# Fitting a minibinder to a Verrucomicrobiales monooxygenase

A phenylalanine on a target loop sits at the heart of this site, where the starting binder surrounds it with side chains from two helices and a loop. The target is an antibiotic biosynthesis monooxygenase from Verrucomicrobiales, possibly a single domain of it, and the binder has 63 residues. All structures and outcomes here are computed, and none is measured.

Target sequence: MIFAKIHYSKPYEEMHDGMLSFLESRFDRVQGGLQCDSWIWIHFGQDKVAVDTFTSMNHEVKSATHGKHVGEVMRALQEKYQVEVYPEPETEAHEAL

Starting binder: QSLREEYIDYLIENGKMSEDSQETFLILSKRLSDEQIKELYEIIVKSGDPRAFRELFSEYIKQ

A model of the two together, with the target as the first chain:
């Protein structure tokens, strides 16, 4: 499920380190990497919120599950970034039957 | 094993994808033609440039 998109004009490679550091300052269990995309994973027990650029050239907020963990990540990101929160989560390609 | 499957396997191994991205790529690749997969493969084989791969893949999945 895709819950939000982050809007910025810079390439995602330039956004990666700042966004990773920001999320690391707000959450305990963060990992990330800059590979073919920028990806950042925030862990909440068995749940994960992914903030990545694999399906869009700007970061999207993704989770397999609904819950307060997604809301917490989006609220944190809204403090620093222009976040478009979707009224209905979008289906990811691997979730389509 | 077909050439398309060999190209996809190569892209999974060498496309510099996270675990999440590998799963997503496998599903989204079903939308791509054999020629589109070959072009993605050629980028990684010739340059190994992850940005060029990402830009072309993004263009293909918009369709």
């Amino acid at each position: 499920m895709i819950f939000a998109k982050i809007h910025y004009s810079k390439p995602y490679e330039e956004m990666h380190d700042g966004m990773l550091s920001f999320l690391e300052s707000r959450f305990d269990r963060v990992q990330g990497g800059l590979q073919c995309d920028s990806w950042i994973w925030i862990h909440f027990g068995q749940d994960k919120v992914a903030v990545d650029t694999f399906t869009s050239m700007n970061h999207e907020v993704k989770s397999a599950t609904h819950g307060k963990h997604v809301g917490e990540v989006m609220r944190a990101l809204q403090e620093k970034y222009q976040v478009e929160v979707y009224p209905e989560p979008e289906t990811e390609a691997h979730e389509a039957l | 094993q077909s050439l398309r499957e060999e190209y996809i396997d190569y892209l999974i191994e060498n496309g510099k994808m996270s675990e999440d991205s590998q799963e997503t790529f496998l599903i989204l690749s079903k939308r791509l033609s054999d020629e589109q997969i070959k072009e993605l493969y050629e980028i990684i084989v010739k340059s190994g440039d992850p940005r060029a791969f990402r830009e072309l893949f993004s263009e293909y999945i918009k369709q």

Each round makes one or two swaps in the parent sequence, the best binder so far.

## Round 1: Ser21→Thr

Q: Ser21, in binder helix 2, rests against target Phe54. Is Ser21→Thr expected to keep, gain or lose binding?

A: It is likely to lose a great deal. The variant cannot be placed reliably on the target, perhaps because there is little room here for threonine's extra methyl group. Serine stays.

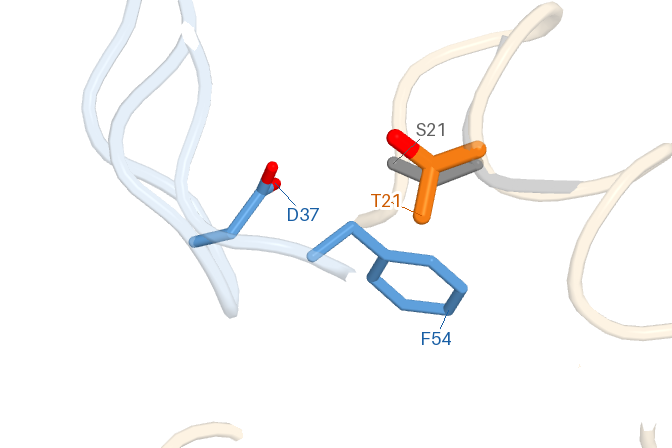
Ser21→Thr, overlaid on the parent's pose, with the old side chain gray, the new one orange, and target Asp37 and Phe54 blue. Each close-up shows one of several predicted models, with close polar atoms joined by dashes; only those that persist from model to model count as bonds in the text.

## Round 2: Ser58→Asn

Q: Ser58, in binder helix 4, touches target Met57. Following Ser58→Asn, how does the binder compare with the parent sequence?

A: It is predicted to bind better. Asn58 keeps that contact and adds target Ser56, so the longer polar side chain seems to reach the loop more easily. The swap is carried forward.

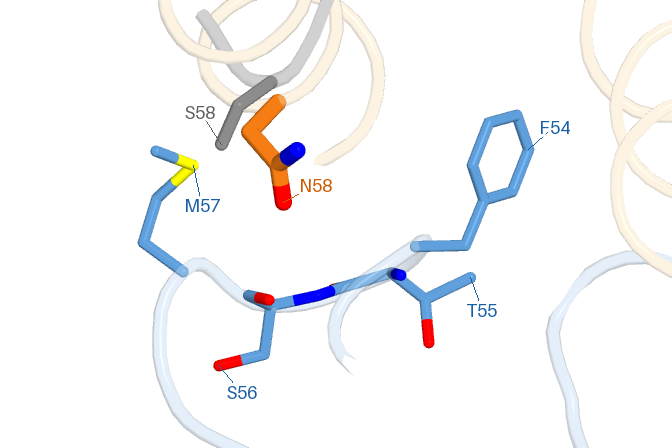
Ser58→Asn beside target Phe54, Thr55, Ser56 and Met57.

## Round 3: Thr24→Ser and Ile61→Asn

Q: Binder Thr24, in helix 2, meets target Phe54, and binder Ile61, in helix 4, meets target Thr55. Do Thr24→Ser and Ile61→Asn together weaken or strengthen the association?

A: They weaken it greatly in the prediction, and both are dropped. Ser24 still touches target Phe54, and binder Ser21 gains a hydrogen bond to target Asp37, but Asn61 finds no lasting partner. Lost nonpolar surface may be the cost, though neither swap is tested alone.

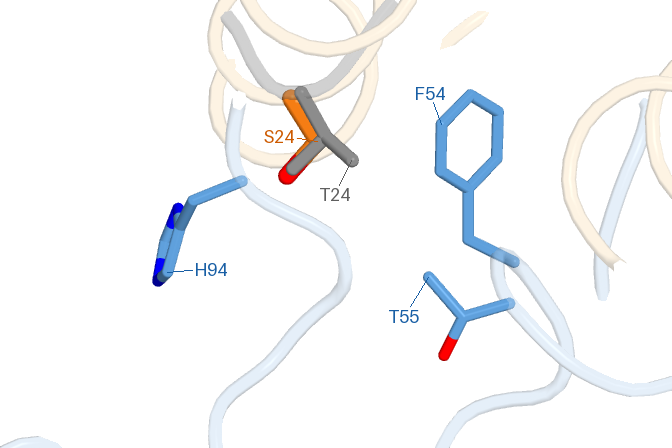
Thr24→Ser with target Phe54, Thr55 and His94.

## Round 4: Ser18→Pro

Q: Ser18, in a binder loop, lies against target Trp39. What effect does Ser18→Pro have on affinity?

A: Predicted affinity falls sharply, and no dependable bound arrangement emerges. Proline restricts the backbone and removes its amide hydrogen, which may distort the loop. The parent sequence stands.

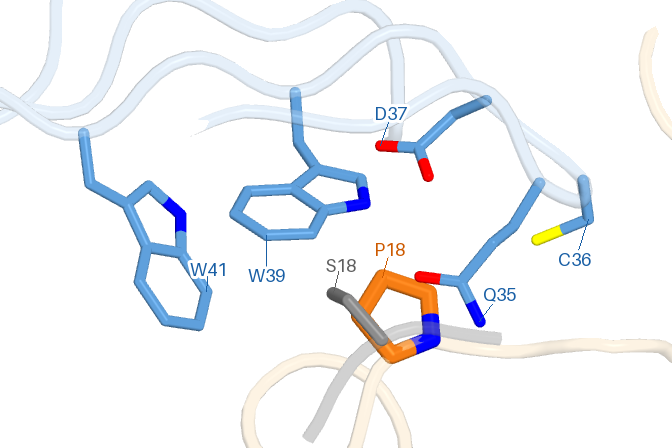
Ser18→Pro near target Asp37, Trp39 and Trp41.

## Round 5: Met17→Phe

Q: Met17, in the same binder loop, contacts target Cys36 and Phe54. Should the Met17→Phe variant bind worse than the parent sequence?

A: Yes, far worse by prediction, so methionine stays. The complex is too uncertain to read contacts from, but a rigid ring may not fit where a flexible chain does.

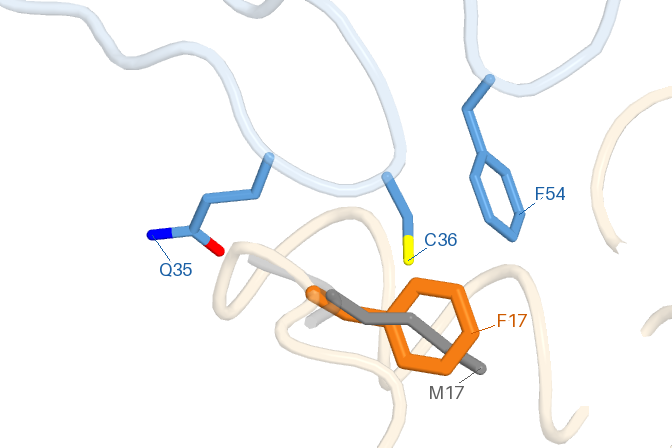
Met17→Phe with target Gln35, Cys36 and Phe54.

## Round 6: Arg54→His

Q: Arg54, in binder helix 4, touches target Cys36, Phe54 and Met57 and hydrogen-bonds to the target backbone at Thr53 and Phe54. Should we expect Arg54→His to boost binding?

A: No, expect about the same binding. Histidine keeps those contacts, adds packing with target Tyr12, Asp37 and Thr53, and hydrogen-bonds to Tyr12 and the Cys36 backbone. Other binder residues gain contacts too, so the richer network does not explain the result. Arginine remains in the parent sequence.

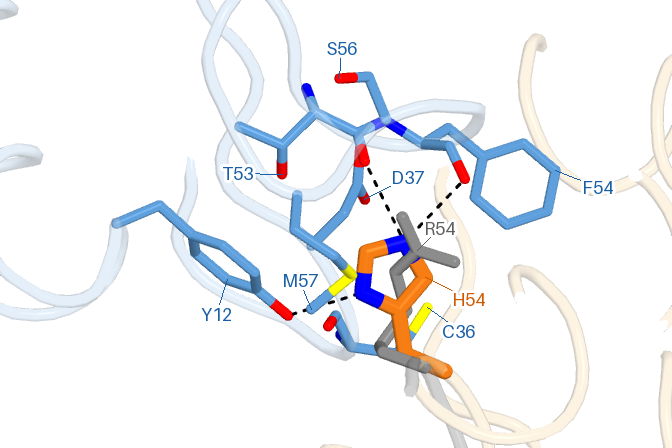
Binder Arg54→His among target Tyr12, Cys36, Asp37, Thr53, Phe54 and Met57.

## Round 7: Ser18→Asp

Q: Return to binder Ser18, beside target Trp39. Is Ser18→Asp expected to keep, gain or lose binding?

A: It is likely to lose heavily. Asp18 touches target Trp41 but lies close to target Asp37, and the two negative charges probably repel. Binder Lys16 also loses target Gln35, and binder Asn58 loses target Met57, although binder Arg54 gains contacts. The swap is discarded.

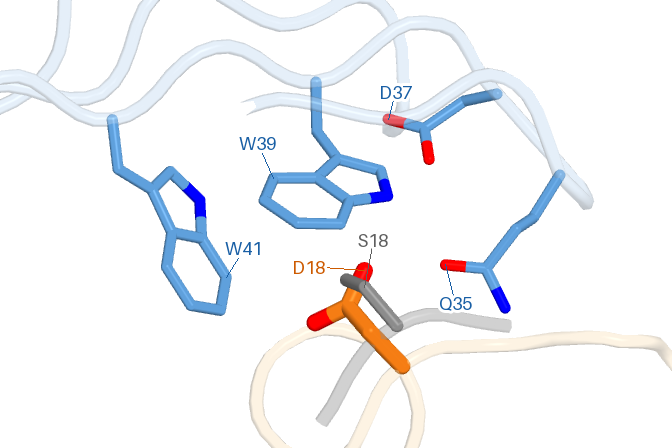
Ser18→Asp with target Gln35, Asp37, Trp39 and Trp41.

## Round 8: Ile27→Phe and Arg54→Tyr

Q: Ile27, in binder helix 2, touches target His94 and Leu97, while binder Arg54 engages target Cys36, Thr53, Phe54 and Met57. Following Ile27→Phe and Arg54→Tyr, how does the binder compare with the parent sequence?

A: It is predicted to bind far worse, with no trustworthy placement on the target. Either large ring could crowd the interface, and we cannot separate their effects. Neither is kept.

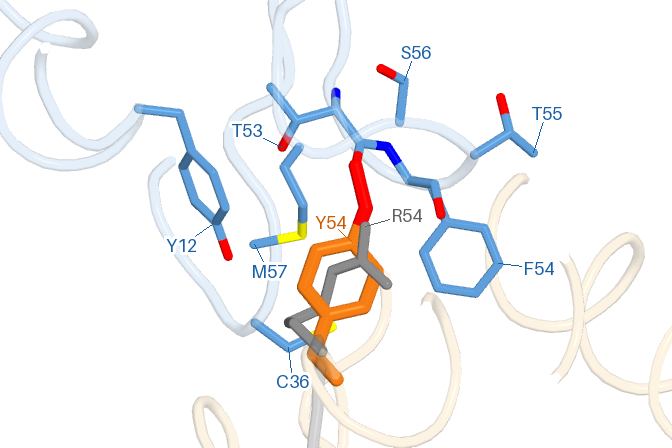
Binder Arg54→Tyr near target Tyr12, Cys36, Phe54 and Met57.

## Round 9: Asp20→Ile

Q: Asp20, in binder helix 2, lies against target Trp41 and forms a salt bridge with target Lys48. Does Asp20→Ile weaken or strengthen the association?

A: It severely weakens the modelled association and leaves the binder's position uncertain. Isoleucine cannot pair with lysine's charge, so the missing salt bridge is a plausible cause. Aspartate stays.

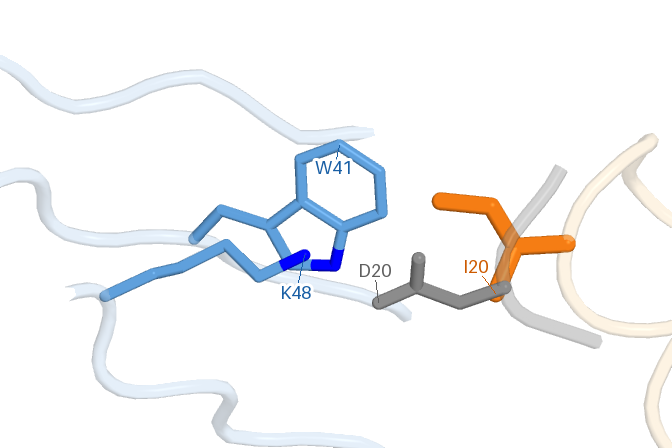
Asp20→Ile with target Trp41 and Lys48.

## Round 10: Lys16→Trp

Q: Lys16, in the binder loop, touches target Gln35 and shares a backbone-to-backbone hydrogen bond with target Cys36. How does Lys16→Trp affect affinity?

A: Computed affinity decreases. Tryptophan preserves both interactions and adds packing against target Cys36, so the contacts offer no clear reason. Lysine is retained.

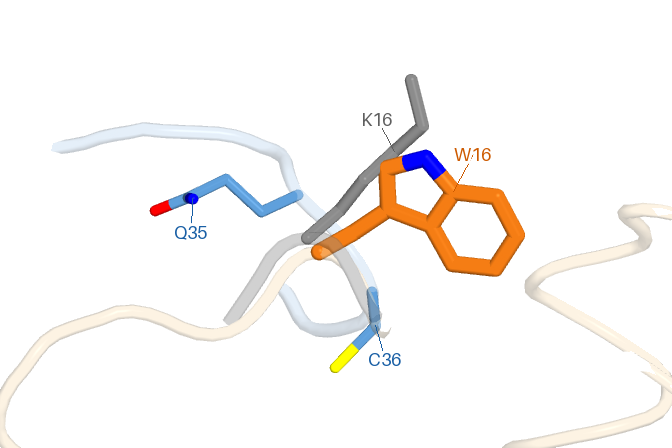
Lys16→Trp beside target Gln35 and Cys36.

## Round 11: Arg54→Leu

Q: Binder Arg54 still touches target Cys36, Phe54 and Met57 and hydrogen-bonds to the target backbone. Should the Arg54→Leu variant bind worse than the parent sequence?

A: No, it is predicted to bind better, and it becomes the parent sequence. Leucine gives up those hydrogen bonds and nestles among target Tyr12, Cys36, Asp37, Phe54 and Met57. Binder Asn58 now bonds to the backbone of target Phe54 and touches target Thr55, while binder Glu55 reaches target Met57. A compact nonpolar side chain may suit these aromatic and sulfur-containing neighbours better than arginine or histidine does.

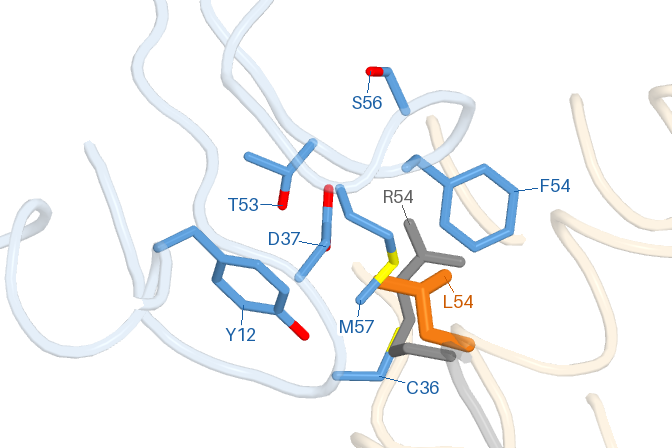
Binder Arg54→Leu among target Tyr12, Cys36, Asp37, Phe54 and Met57.

## Round 12: Leu28→Tyr

Q: Leu28, in binder helix 2, contacts target Ala93 and His94. Should we expect Leu28→Tyr to boost binding?

A: Yes, a boost is predicted, and the swap is kept. Tyr28 touches target Thr55 and Ala93, so its longer side chain may help by bridging a loop and a helix. Meanwhile binder Ile27 gains target Ala93, and binder Leu54 loses target Cys36.

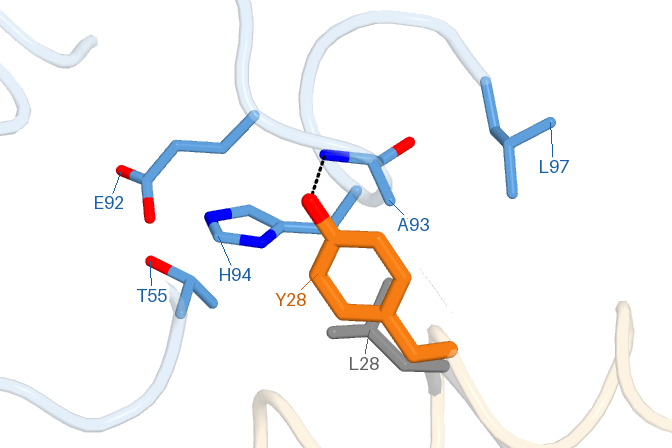
Leu28→Tyr with target Thr55, Ala93 and His94.

## Round 13: Arg51→Met

Q: Arg51, in binder helix 4, forms a salt bridge with target Glu13 and touches target Met57. Is Arg51→Met expected to keep, gain or lose binding?

A: A large loss is expected. Met51 lies against target Tyr12 and Glu13, and binder Leu54 regains target Cys36, but this packing apparently cannot replace the charge pair. Arginine stays.

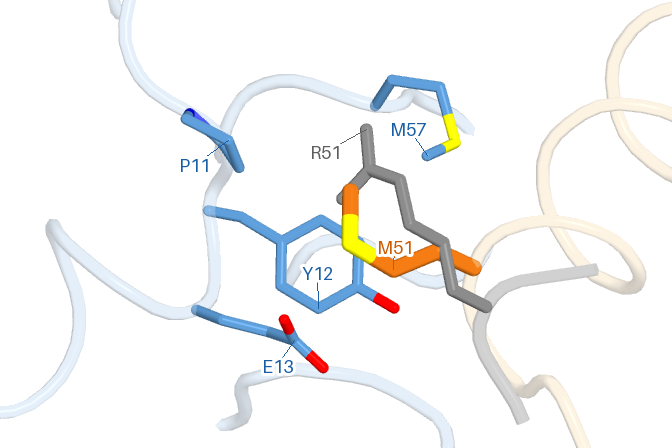
Arg51→Met near target Pro11, Tyr12, Glu13 and Met57.

## Round 14: Glu55→Pro

Q: Glu55, in binder helix 4, rests on target Met57. Following Glu55→Pro, how does the binder compare with the parent sequence?

A: Its predicted binding is far worse, and the swap is dropped. Proline still touches target Met57, but binder Arg51 loses both that residue and its salt bridge to target Glu13, meeting target Gln35 and Cys36 instead. Binder Pro50 also loses target Cys36. Proline probably disturbs the helix that positions these neighbours.

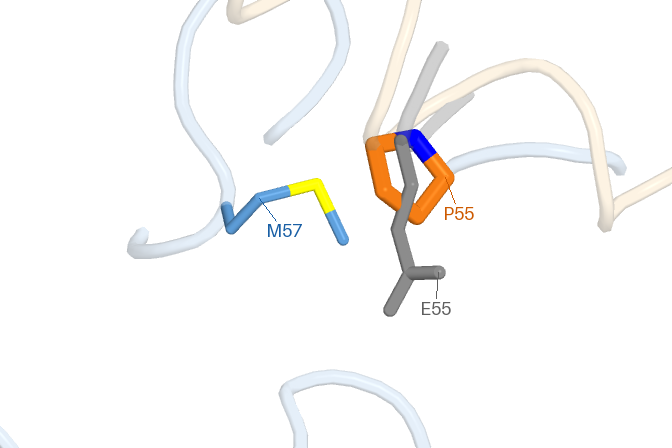
Binder Glu55→Pro beside target Met57.

## Round 15: Ser18→His and Ser21→Arg

Q: Binder Ser18 touches target Trp39, and binder Ser21 touches target Phe54. Do Ser18→His and Ser21→Arg together weaken or strengthen the association?

A: They are predicted to weaken it greatly, so both serines stay. His18 reaches target Gln35, Trp39 and Trp41, and Arg21 forms salt bridges with target Asp37 and Asp52. However, binder Lys16 loses target Gln35, and binder Met17 loses target Phe54. The added bulk may displace the binder loop, though neither swap can be blamed alone.

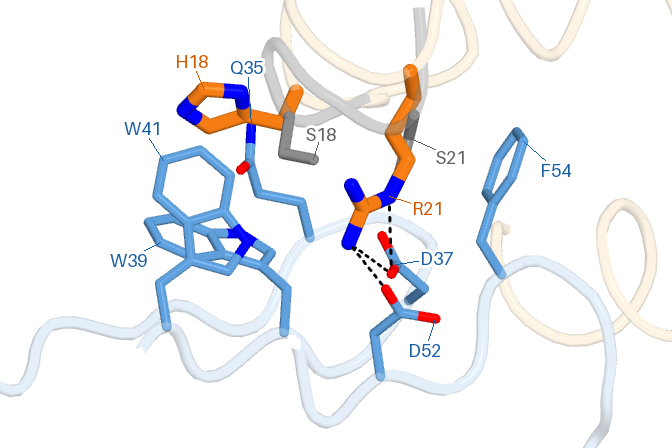
Ser18→His and Ser21→Arg with target Gln35, Asp37, Trp39, Trp41, Asp52 and Phe54.

## Round 16: Ile27→Ala and Lys62→His

Q: Binder Ile27 contacts target Ala93 and His94, and Lys62, in binder helix 4, hydrogen-bonds to the backbone of target Thr55. What do Ile27→Ala and Lys62→His do to affinity?

A: Predicted affinity increases, and both are kept. The new residues have the same partners as the old, so contacts do not explain the gain, and the credit belongs to the pair.

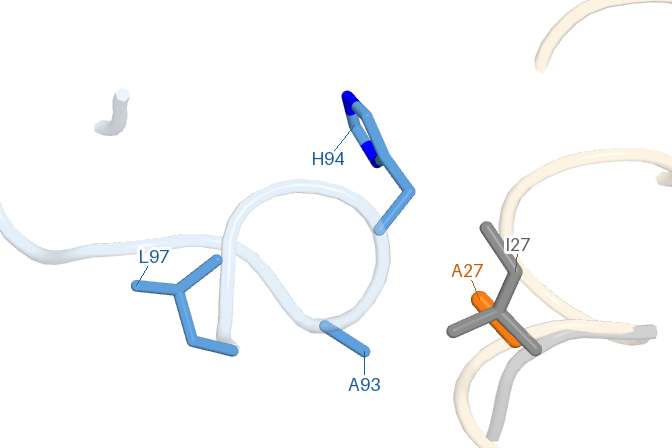
Ile27→Ala near target Ala93, His94 and Leu97.

## The final design

The best design carries Ile27→Ala, Leu28→Tyr, Arg54→Leu, Ser58→Asn and Lys62→His. It is predicted to bind far better than the start, with a confidently modelled interface.

Final binder: QSLREEYIDYLIENGKMSEDSQETFLAYSKRLSDEQIKELYEIIVKSGDPRAFLELFNEYIHQ

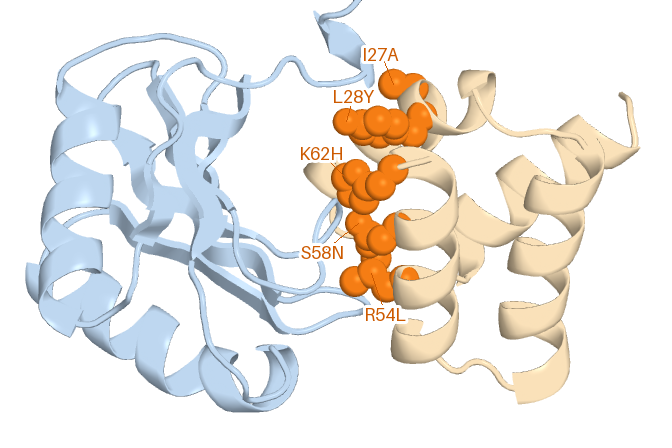
The final complex, with the target pale blue, the binder pale orange and the side chains that differ from the start as orange spheres.

## What this target wants from a binder

The predictions favor a snug, largely nonpolar enclosure for target Phe54, built from binder Met17, Ser21, Thr24, Phe25, Leu54 and Phe57. At binder position 54, leucine is preferred to arginine or histidine despite their hydrogen bonds. Binder Asn58 and His62 supply polar groups to the target loop's backbone, and Ile61 covers target Thr55. Facing target Ala93, the favored binder residues are tyrosine at 28 and alanine at 27, the latter tested only with His62.

They also favor keeping the charge pairs, binder Asp20 with target Lys48 and binder Arg51 with target Glu13, along with small serines at binder positions 18 and 21.

The binder changes they disfavor are aromatic rings at 16 or 17, proline at 18 or 55, and a negative charge at 18 beside target Asp37. Ser24 with Asn61, and Phe27 with Tyr54, fare poorly as pairs. On this target, extra contacts alone are an unreliable guide to better predicted binding.